# Designing a minibinder against a bacterial DUF2383 domain-containing protein

Target, a DUF2383 domain-containing protein: MDKDQAFKNLIHLVQLDIDAVHAYDQAIKNIDVPAIKDQLLKFRDDHKRHVDELSPEITALGGTPPEFSKDFKGYLISGFTSLRSSTGTEGALKAMHSNEKMTNKNYDEAMTWSLPESAKAIVTKGFNDERIHIDYIARTLDKRTWEGMENTSSSSTLNP

Starting minibinder: QPPMTSEELDKVYDELFDKLQEKLQETDDKEEIKALLRERVAILEASGHPDANAMIRFFKSFLQ

Folding the sequences together gives this model.
């Protein structure tokens, strides 16, 4: 992989991480279970750290790191996440599960890239982070752990 | 037509978000993204579920 392809691939990962940070910000606003909210905040911070670590690697390869701001795609993703999350903790977790499926797919592909040693180490750490994120969210959705911890009584509408 | 159940709407949202993420990774072309949004608005409008209204209005704001 030449330097141009390497920094273009890393730009793609950084854009995914930026979008994930914005999506987590929206999802977290609608979670009222502190333990789950705190965990998702740590995952959000992991995505932010990926941006901070990969951006210098992009520059070193001759590329320009993406700006950490919302664009058309960012507004679309964050707004969808906000509305999906408006149903509470379950909706927020489902939105982030879908987001983390995409980040996991892309980090899995990134593990096959021929990168300089410093960039490869960062991508490898990021891959491990993404596995932790999706495993937690999937287990939390499967076990429905929020249901013993929420203060709302909206479950009365579950029977037709 | 009977309205879509909340469980059915949740499945539509999950599939929609997955497809939206895939499209966003494939292209930066706003018109291709808008075409996907139009298709999904039609599905949500046909759902008959009142919880879909906010998502419909949100997607439509990108189509104007």
């Amino acid at each position: 992989m030449d330097k141009d392809q390497a920094f273009k691939n890393l730009i793609h990962l950084v854009q995914l991480d930026i979008d994930a940070v914005h999506a987590y910000d929206q999802a977290i606003k609608n979670i009222d279970v502190p333990a789950i909210k705190d965990q998702l905040l740590k995952f959000r911070d992991d995505h932010k750290r990926h941006v901070d670590e990969l951006s210098p690697e992009i520059t070193a390869l001759g590329g320009t790191p993406p700006e950490f701001s919302k664009d058309f795609k960012g507004y679309l993703i964050s707004g969808f996440t906000s509305l999906r999350s408006s149903t509470g903790t379950e909706g927020a977790l489902k939105a982030m599960h879908s987001n983390e499926k995409m980040t996991n797919k892309n980090y899995d592909e990134a593990m096959t890239w021929s990168l300089p040693e410093s960039a490869k180490a960062i991508v490898t750490k990021g891959f491990n982070d993404e596995r932790i994120h999706i495993d937690y969210i999937a287990r939390t959705l499967d076990k429905r752990t929020w249901e013993g911890m929420e203060n709302t009584s909206s479950s009365s509408t579950l029977n037709p | 037509q009977p309205p879509m159940t909340s469980e059915e709407l949740d499945k539509v949202y999950d599939e929609l978000f997955d497809k939206l993420q895939e499209k966003l990774q494939e292209t930066d072309d706003k018109e291709e993204i808008k075409a996907l949004l139009r298709e999904r608005v039609a599905i949500l409008e046909a759902s008959g579920h009142p919880d879909a209204n906010a998502m419909i209005r949100f997607f439509k704001s990108f189509l104007q």

Every structure and every effect on binding described here is computed, and none is measured.

## Design 1: Y13A+F58P

Which bin does Y13A+F58P belong in: stronger binder, weaker binder, or no change?

Result: A weaker binder is predicted, so the starting design remains the current lead. The binder's Tyr13, on helix 1, rests against target Arg84, while its Phe58, on helix 3, nestles among target Leu76, Gly79, Phe80 and Leu83. The mutant cannot be placed reliably. Both rings are gone and proline may disrupt the helix, but the effects cannot be separated.

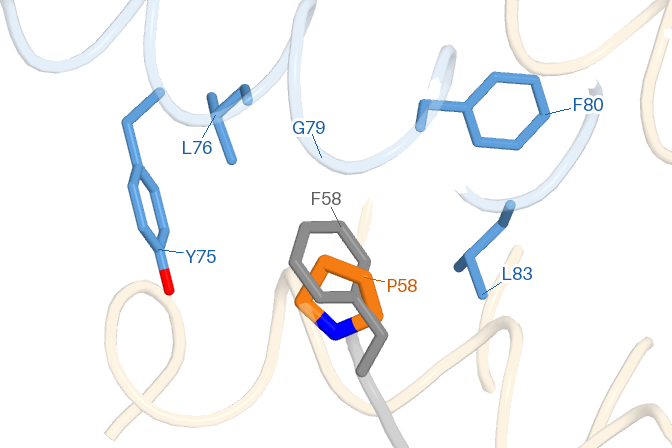
F58P, with the old side chain gray, the new one orange, and target residues including Leu76, Phe80 and Leu83 blue. Dashes in these pictures mark polar contacts in a single prediction; some don't hold up in repeat predictions, and the text doesn't count them.

## Design 2: Y13K+D28R

Would you expect Y13K+D28R to loosen the binder's hold?

Result: No, the predicted hold is about the same, and neither mutation is kept. Lys13 gives up target Arg84 and only grazes Phe80. In the binder's loop, Arg28 trades a salt bridge to target Lys73 for bridges to Asp19 and Asp71, while lying against Gln15 and the like-charged Lys73. Binder Leu16 and Thr27 also lose contacts, so gains and losses may cancel.

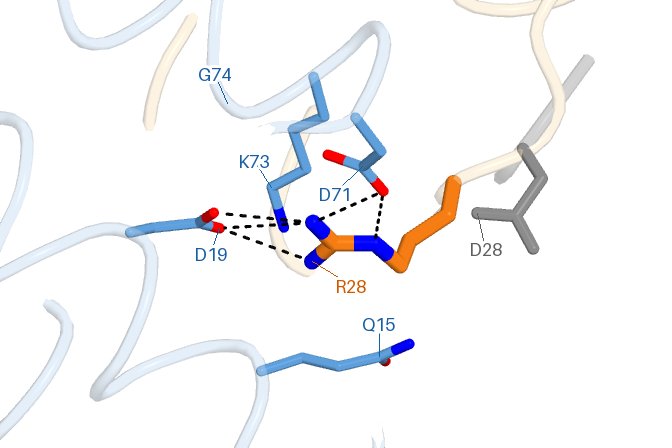
D28R with target Gln15, Asp19, Asp71 and Lys73.

## Design 3: M55R

What would you expect M55R to do to binding, if anything?

Result: It is predicted to weaken it. Met55, on helix 3, lies against target Phe80 and Leu83, and with arginine no dependable binding arrangement emerges. A charged side chain probably suits this greasy patch poorly.

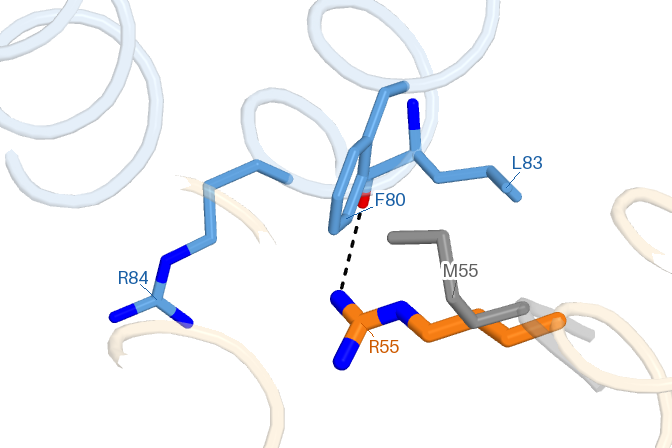
M55R with target Phe80, Leu83 and Arg84.

## Design 4: F17R+F58I

Does the F17R+F58I variant gain or lose affinity?

Result: It loses predicted affinity. Phe17, on helix 1, meets target Phe80, Ala95 and Ser98, and the binder's Phe58 also touches Phe80. Without these rings, the binder's placement is uncertain. A buried charge at 17, reduced coverage at 58, or both could be responsible.

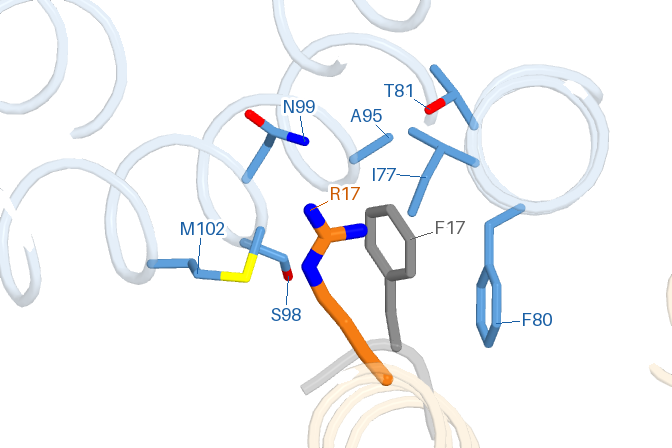
F17R with target Phe80, Ala95, Ser98 and Asn99.

## Design 5: Q21L

Where would you sort Q21L: stronger binder, weaker binder, or no change?

Result: A stronger binder is predicted, and it becomes the current lead. Gln21, on helix 1, leans on target Met102. Leucine keeps that contact and adds Ile77 and Ser98, suggesting that a branched nonpolar side chain fills this largely hydrophobic spot better than an amide.

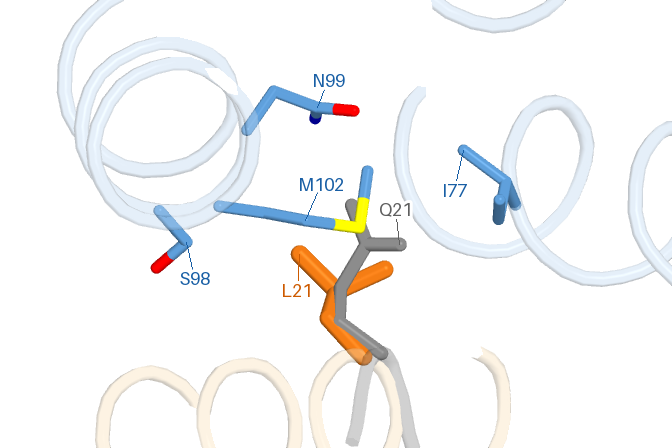
Q21L with target Ile77, Ser98 and Met102.

## Design 6: A54W

Would you expect A54W to loosen the hold?

Result: Yes, the modelled hold loosens. Ala54, on helix 3, just brushes target Leu83, and tryptophan finds no lasting partner despite its size. Binder Tyr13 and Leu20 gain contacts with target Phe80, but binder Asp10 loses its salt bridge to Lys94. The bulk may shift the fit unfavorably.

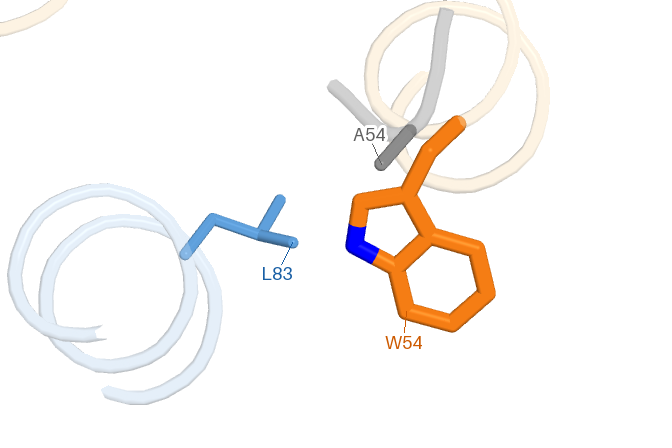
A54W with target Leu83.

## Design 7: D14F

What, if anything, should D14F do to the strength of binding?

Result: It weakens computed binding. Asp14, on helix 1, forms a salt bridge with target Arg84. Phenylalanine reaches more of the target, touching Phe80, Arg84, Lys94 and Ala95, but cannot pair with a charge. Beside these basic residues, the acid appears to be worth more than extra packing.

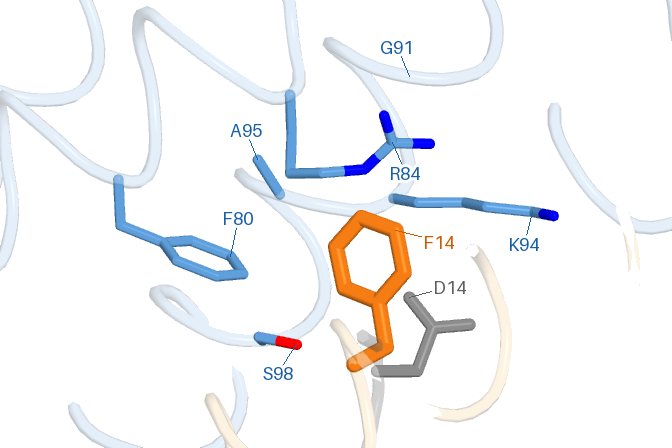
D14F with target Phe80, Arg84, Lys94 and Ala95.

## Design 8: D18H

Can you tell whether D18H gains or loses affinity?

Result: It is predicted to lose affinity. Asp18, on helix 1, hydrogen-bonds to target Ser98 and pairs with the charge of Lys101, whereas histidine merely skims Lys101. Binder Gln25 picks up a contact with target Leu16, apparently too little to replace those polar links.

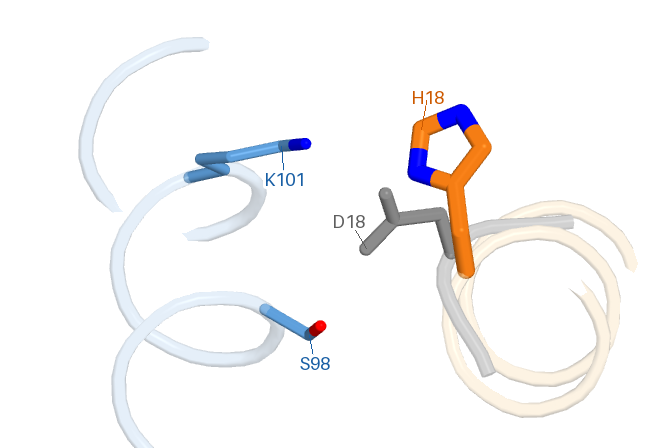
D18H with target Ser98 and Lys101.

## Design 9: L37H

Is L37H a stronger binder, a weaker binder, or no different?

Result: A weaker binder, by prediction. Both leucine and histidine at this helix 2 position touch target Leu76, so the contacts alone do not explain the outcome. A polar ring may be costlier to bury against a hydrophobic neighbor.

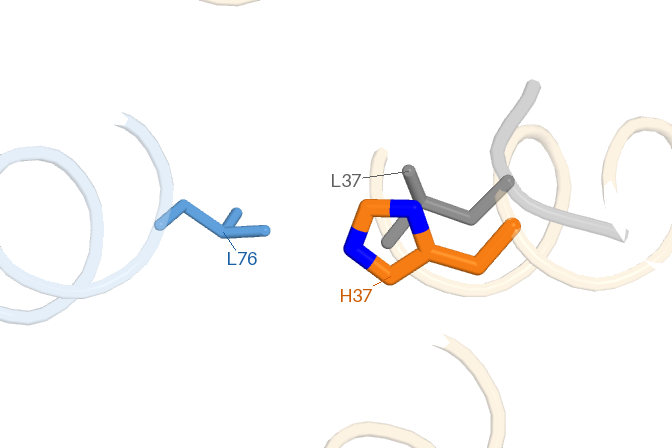
L37H with target Leu76.

## Design 10: T27W+A54W

Do you expect T27W+A54W to loosen the binder's grip?

Result: Yes, the predicted grip loosens greatly. In the current lead, loop residue Thr27 has a backbone hydrogen bond with target Lys73, and Ala54 scarcely reaches target Leu83. The mutant has no trustworthy docked position. A54W is unfavorable alone, and the larger drop suggests that T27W adds harm in this pairing.

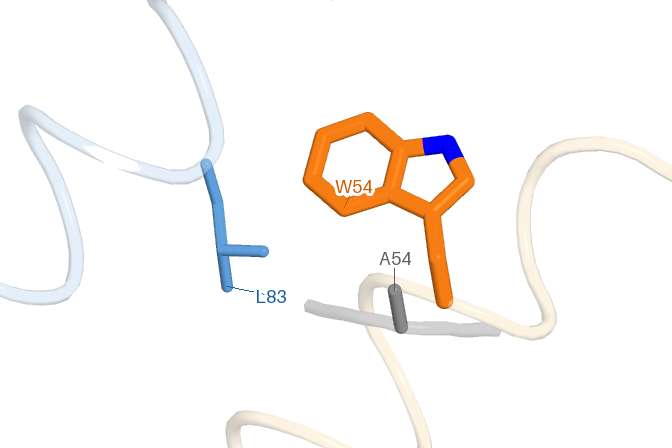
A54W, from the double mutant, with target Leu83.

## Design 11: Y13E+F58R

How would you expect Y13E+F58R to affect binding, if at all?

Result: It is predicted to weaken it. Glu13 forms a salt bridge with target Arg84, but Arg58 loses target Leu76 and Gly79 while keeping Phe80 and Leu83. Other contacts rearrange: binder Leu37 leaves target Leu76, for example, and binder Phe62 swaps Phe72 for Phe80. Charge in the hydrophobic patch is a plausible cause, though neither mutation is tested alone.

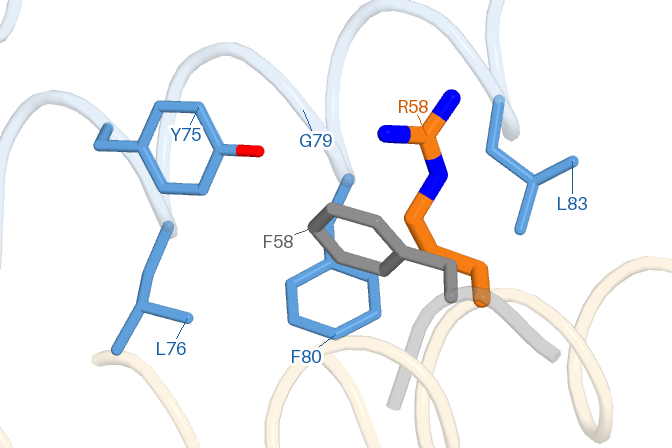
F58R with target Leu76, Gly79, Phe80 and Leu83.

## Design 12: F17Y

Does F17Y gain or lose affinity for the target?

Result: It gains a great deal of predicted affinity and joins Q21L in the current lead. Before the mutation, Phe17 touches target Phe80, Ala95, Ser98 and Asn99. Tyrosine gives up Ala95, keeps the rest, and hydrogen-bonds to Asn99. The likely advantage is a ring that preserves packing while its hydroxyl satisfies a polar partner.

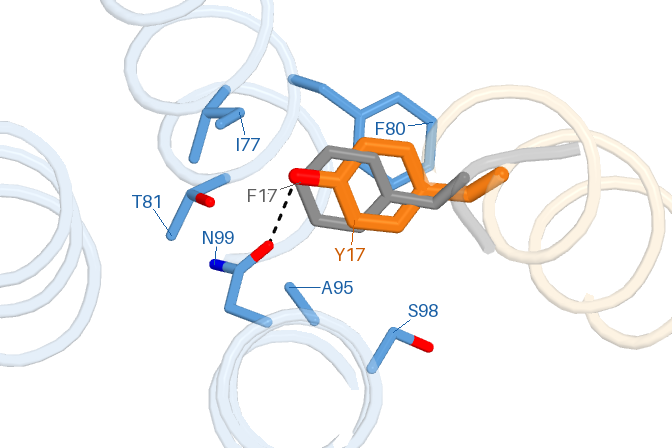
F17Y with target Phe80, Ala95, Ser98 and Asn99.

## Design 13: D14P+K30R

Which bin takes D14P+K30R: stronger, weaker, or unchanged?

Result: Much weaker predicted binding. In the current lead, Asp14 forms salt bridges with target Arg84 and Lys94. Proline makes no stable contact, and binder Asp10 loses its backbone hydrogen bond with Arg84. On helix 2, Arg30 touches target Phe72 just as lysine does. Suspicion falls on proline, which removes a charge and may distort helix 1, although K30R cannot be cleared.

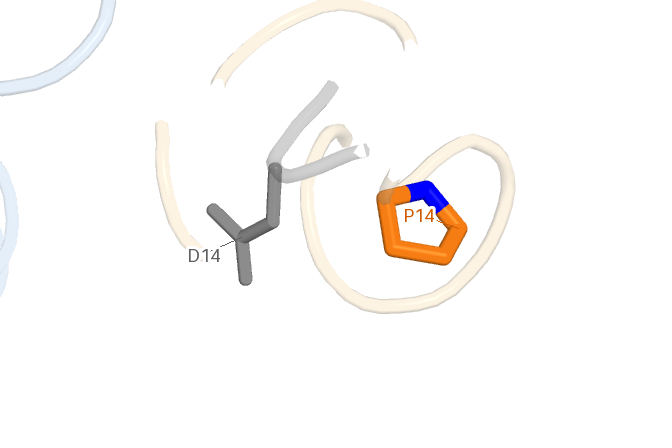
D14P, with the old binder laid onto the new pose and no target residue near enough to draw.

## Design 14: Y13L+M55Y

Would you expect Y13L+M55Y to loosen the hold on the target?

Result: No, the modelled hold tightens, and both mutations enter the current lead. Leu13 keeps target Arg84 and adds Phe80. Tyr55 retains methionine's contacts with target Phe80 and Leu83, reaches Arg84, and hydrogen-bonds to the backbone of Leu83 and Arg84. Fuller nonpolar packing and new polar anchoring could both help, so neither mutation gets sole credit.

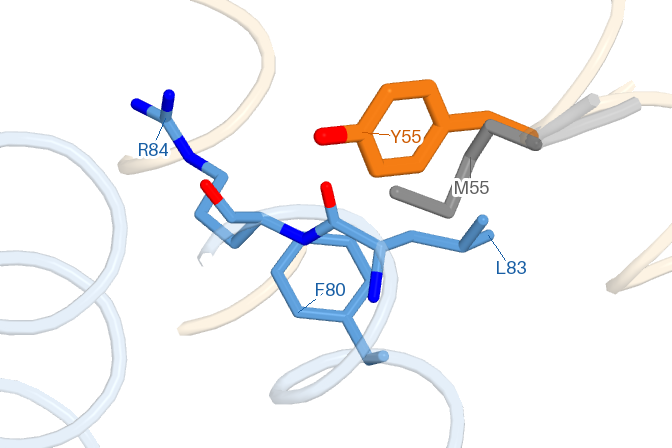
M55Y with target Phe80, Leu83 and Arg84.

## Design 15: Y17F

What do you expect Y17F to do to binding strength, if anything?

Result: It weakens predicted binding, so Tyr17 stays. Phenylalanine regains target Ala95 but loses both the contact and the hydrogen bond with Asn99, and binder Leu13 slips off target Phe80. This reversal supports the inference that the hydroxyl matters.

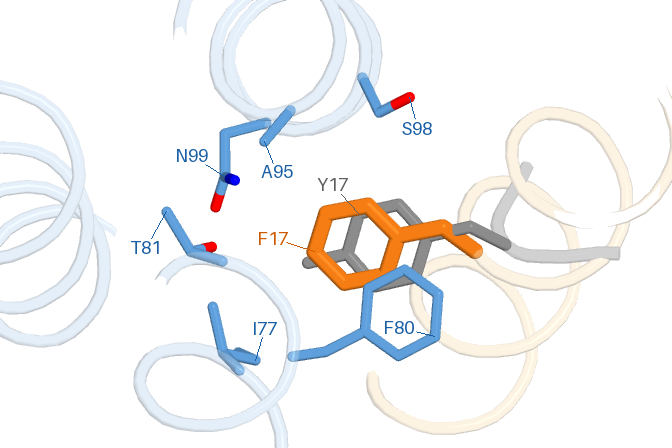
Y17F with target Phe80, Ala95, Ser98 and Asn99.

## Design 16: L21T

Would you say the L21T variant gains or loses affinity?

Result: Its computed affinity falls sharply. Leu21 spans target Ile77, Ser98 and Met102, while threonine reaches only Met102. Elsewhere, binder Asp14 and Tyr17 gain contacts as Asp10 and Tyr55 lose some. Like glutamine, threonine probably supplies too little nonpolar surface here.

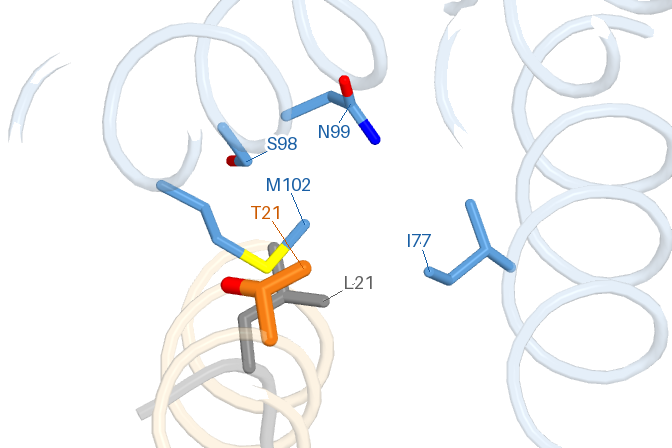
L21T with target Ile77, Ser98 and Met102.

## What this target wants from a binder

The best design carries Y13L+F17Y+Q21L+M55Y. It is predicted to bind far better than the start, with a confidently modelled interface.

Final sequence: QPPMTSEELDKVLDELYDKLLEKLQETDDKEEIKALLRERVAILEASGHPDANAYIRFFKSFLQ

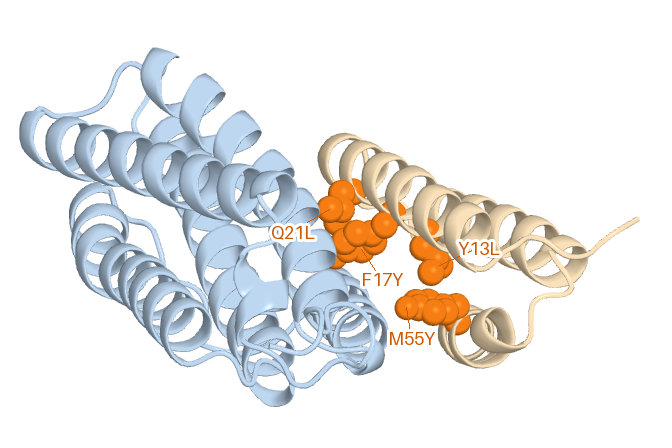
The final complex, with the target pale blue, the binder pale orange, and side chains that differ from the start as orange spheres.

The predictions favor hydrophobic coverage of target Phe72, Leu76, Ile77, Phe80, Leu83 and Met102. On the binder, that means leucine at 21 and 37 and probably phenylalanine at 58, which is only ever changed alongside another position. Ile33, Leu24, Phe59 and Phe62 extend this surface but are untested.

They also favor tyrosine where a ring can both pack and hydrogen-bond: at 17, facing target Asn99, and at 55, facing the target backbone, when accompanied by leucine at 13. Aspartates at 14 and 18 complement target Arg84 and Lys101.

The predictions disfavor removing those acids, placing arginine at 55, histidine at 37 or threonine at 21, and adding tryptophan at 54. Helix prolines and arginine at 17 or 58 also look unfavorable, though that evidence comes from paired mutations. Added contact seems to help only when its chemistry matches the target surface.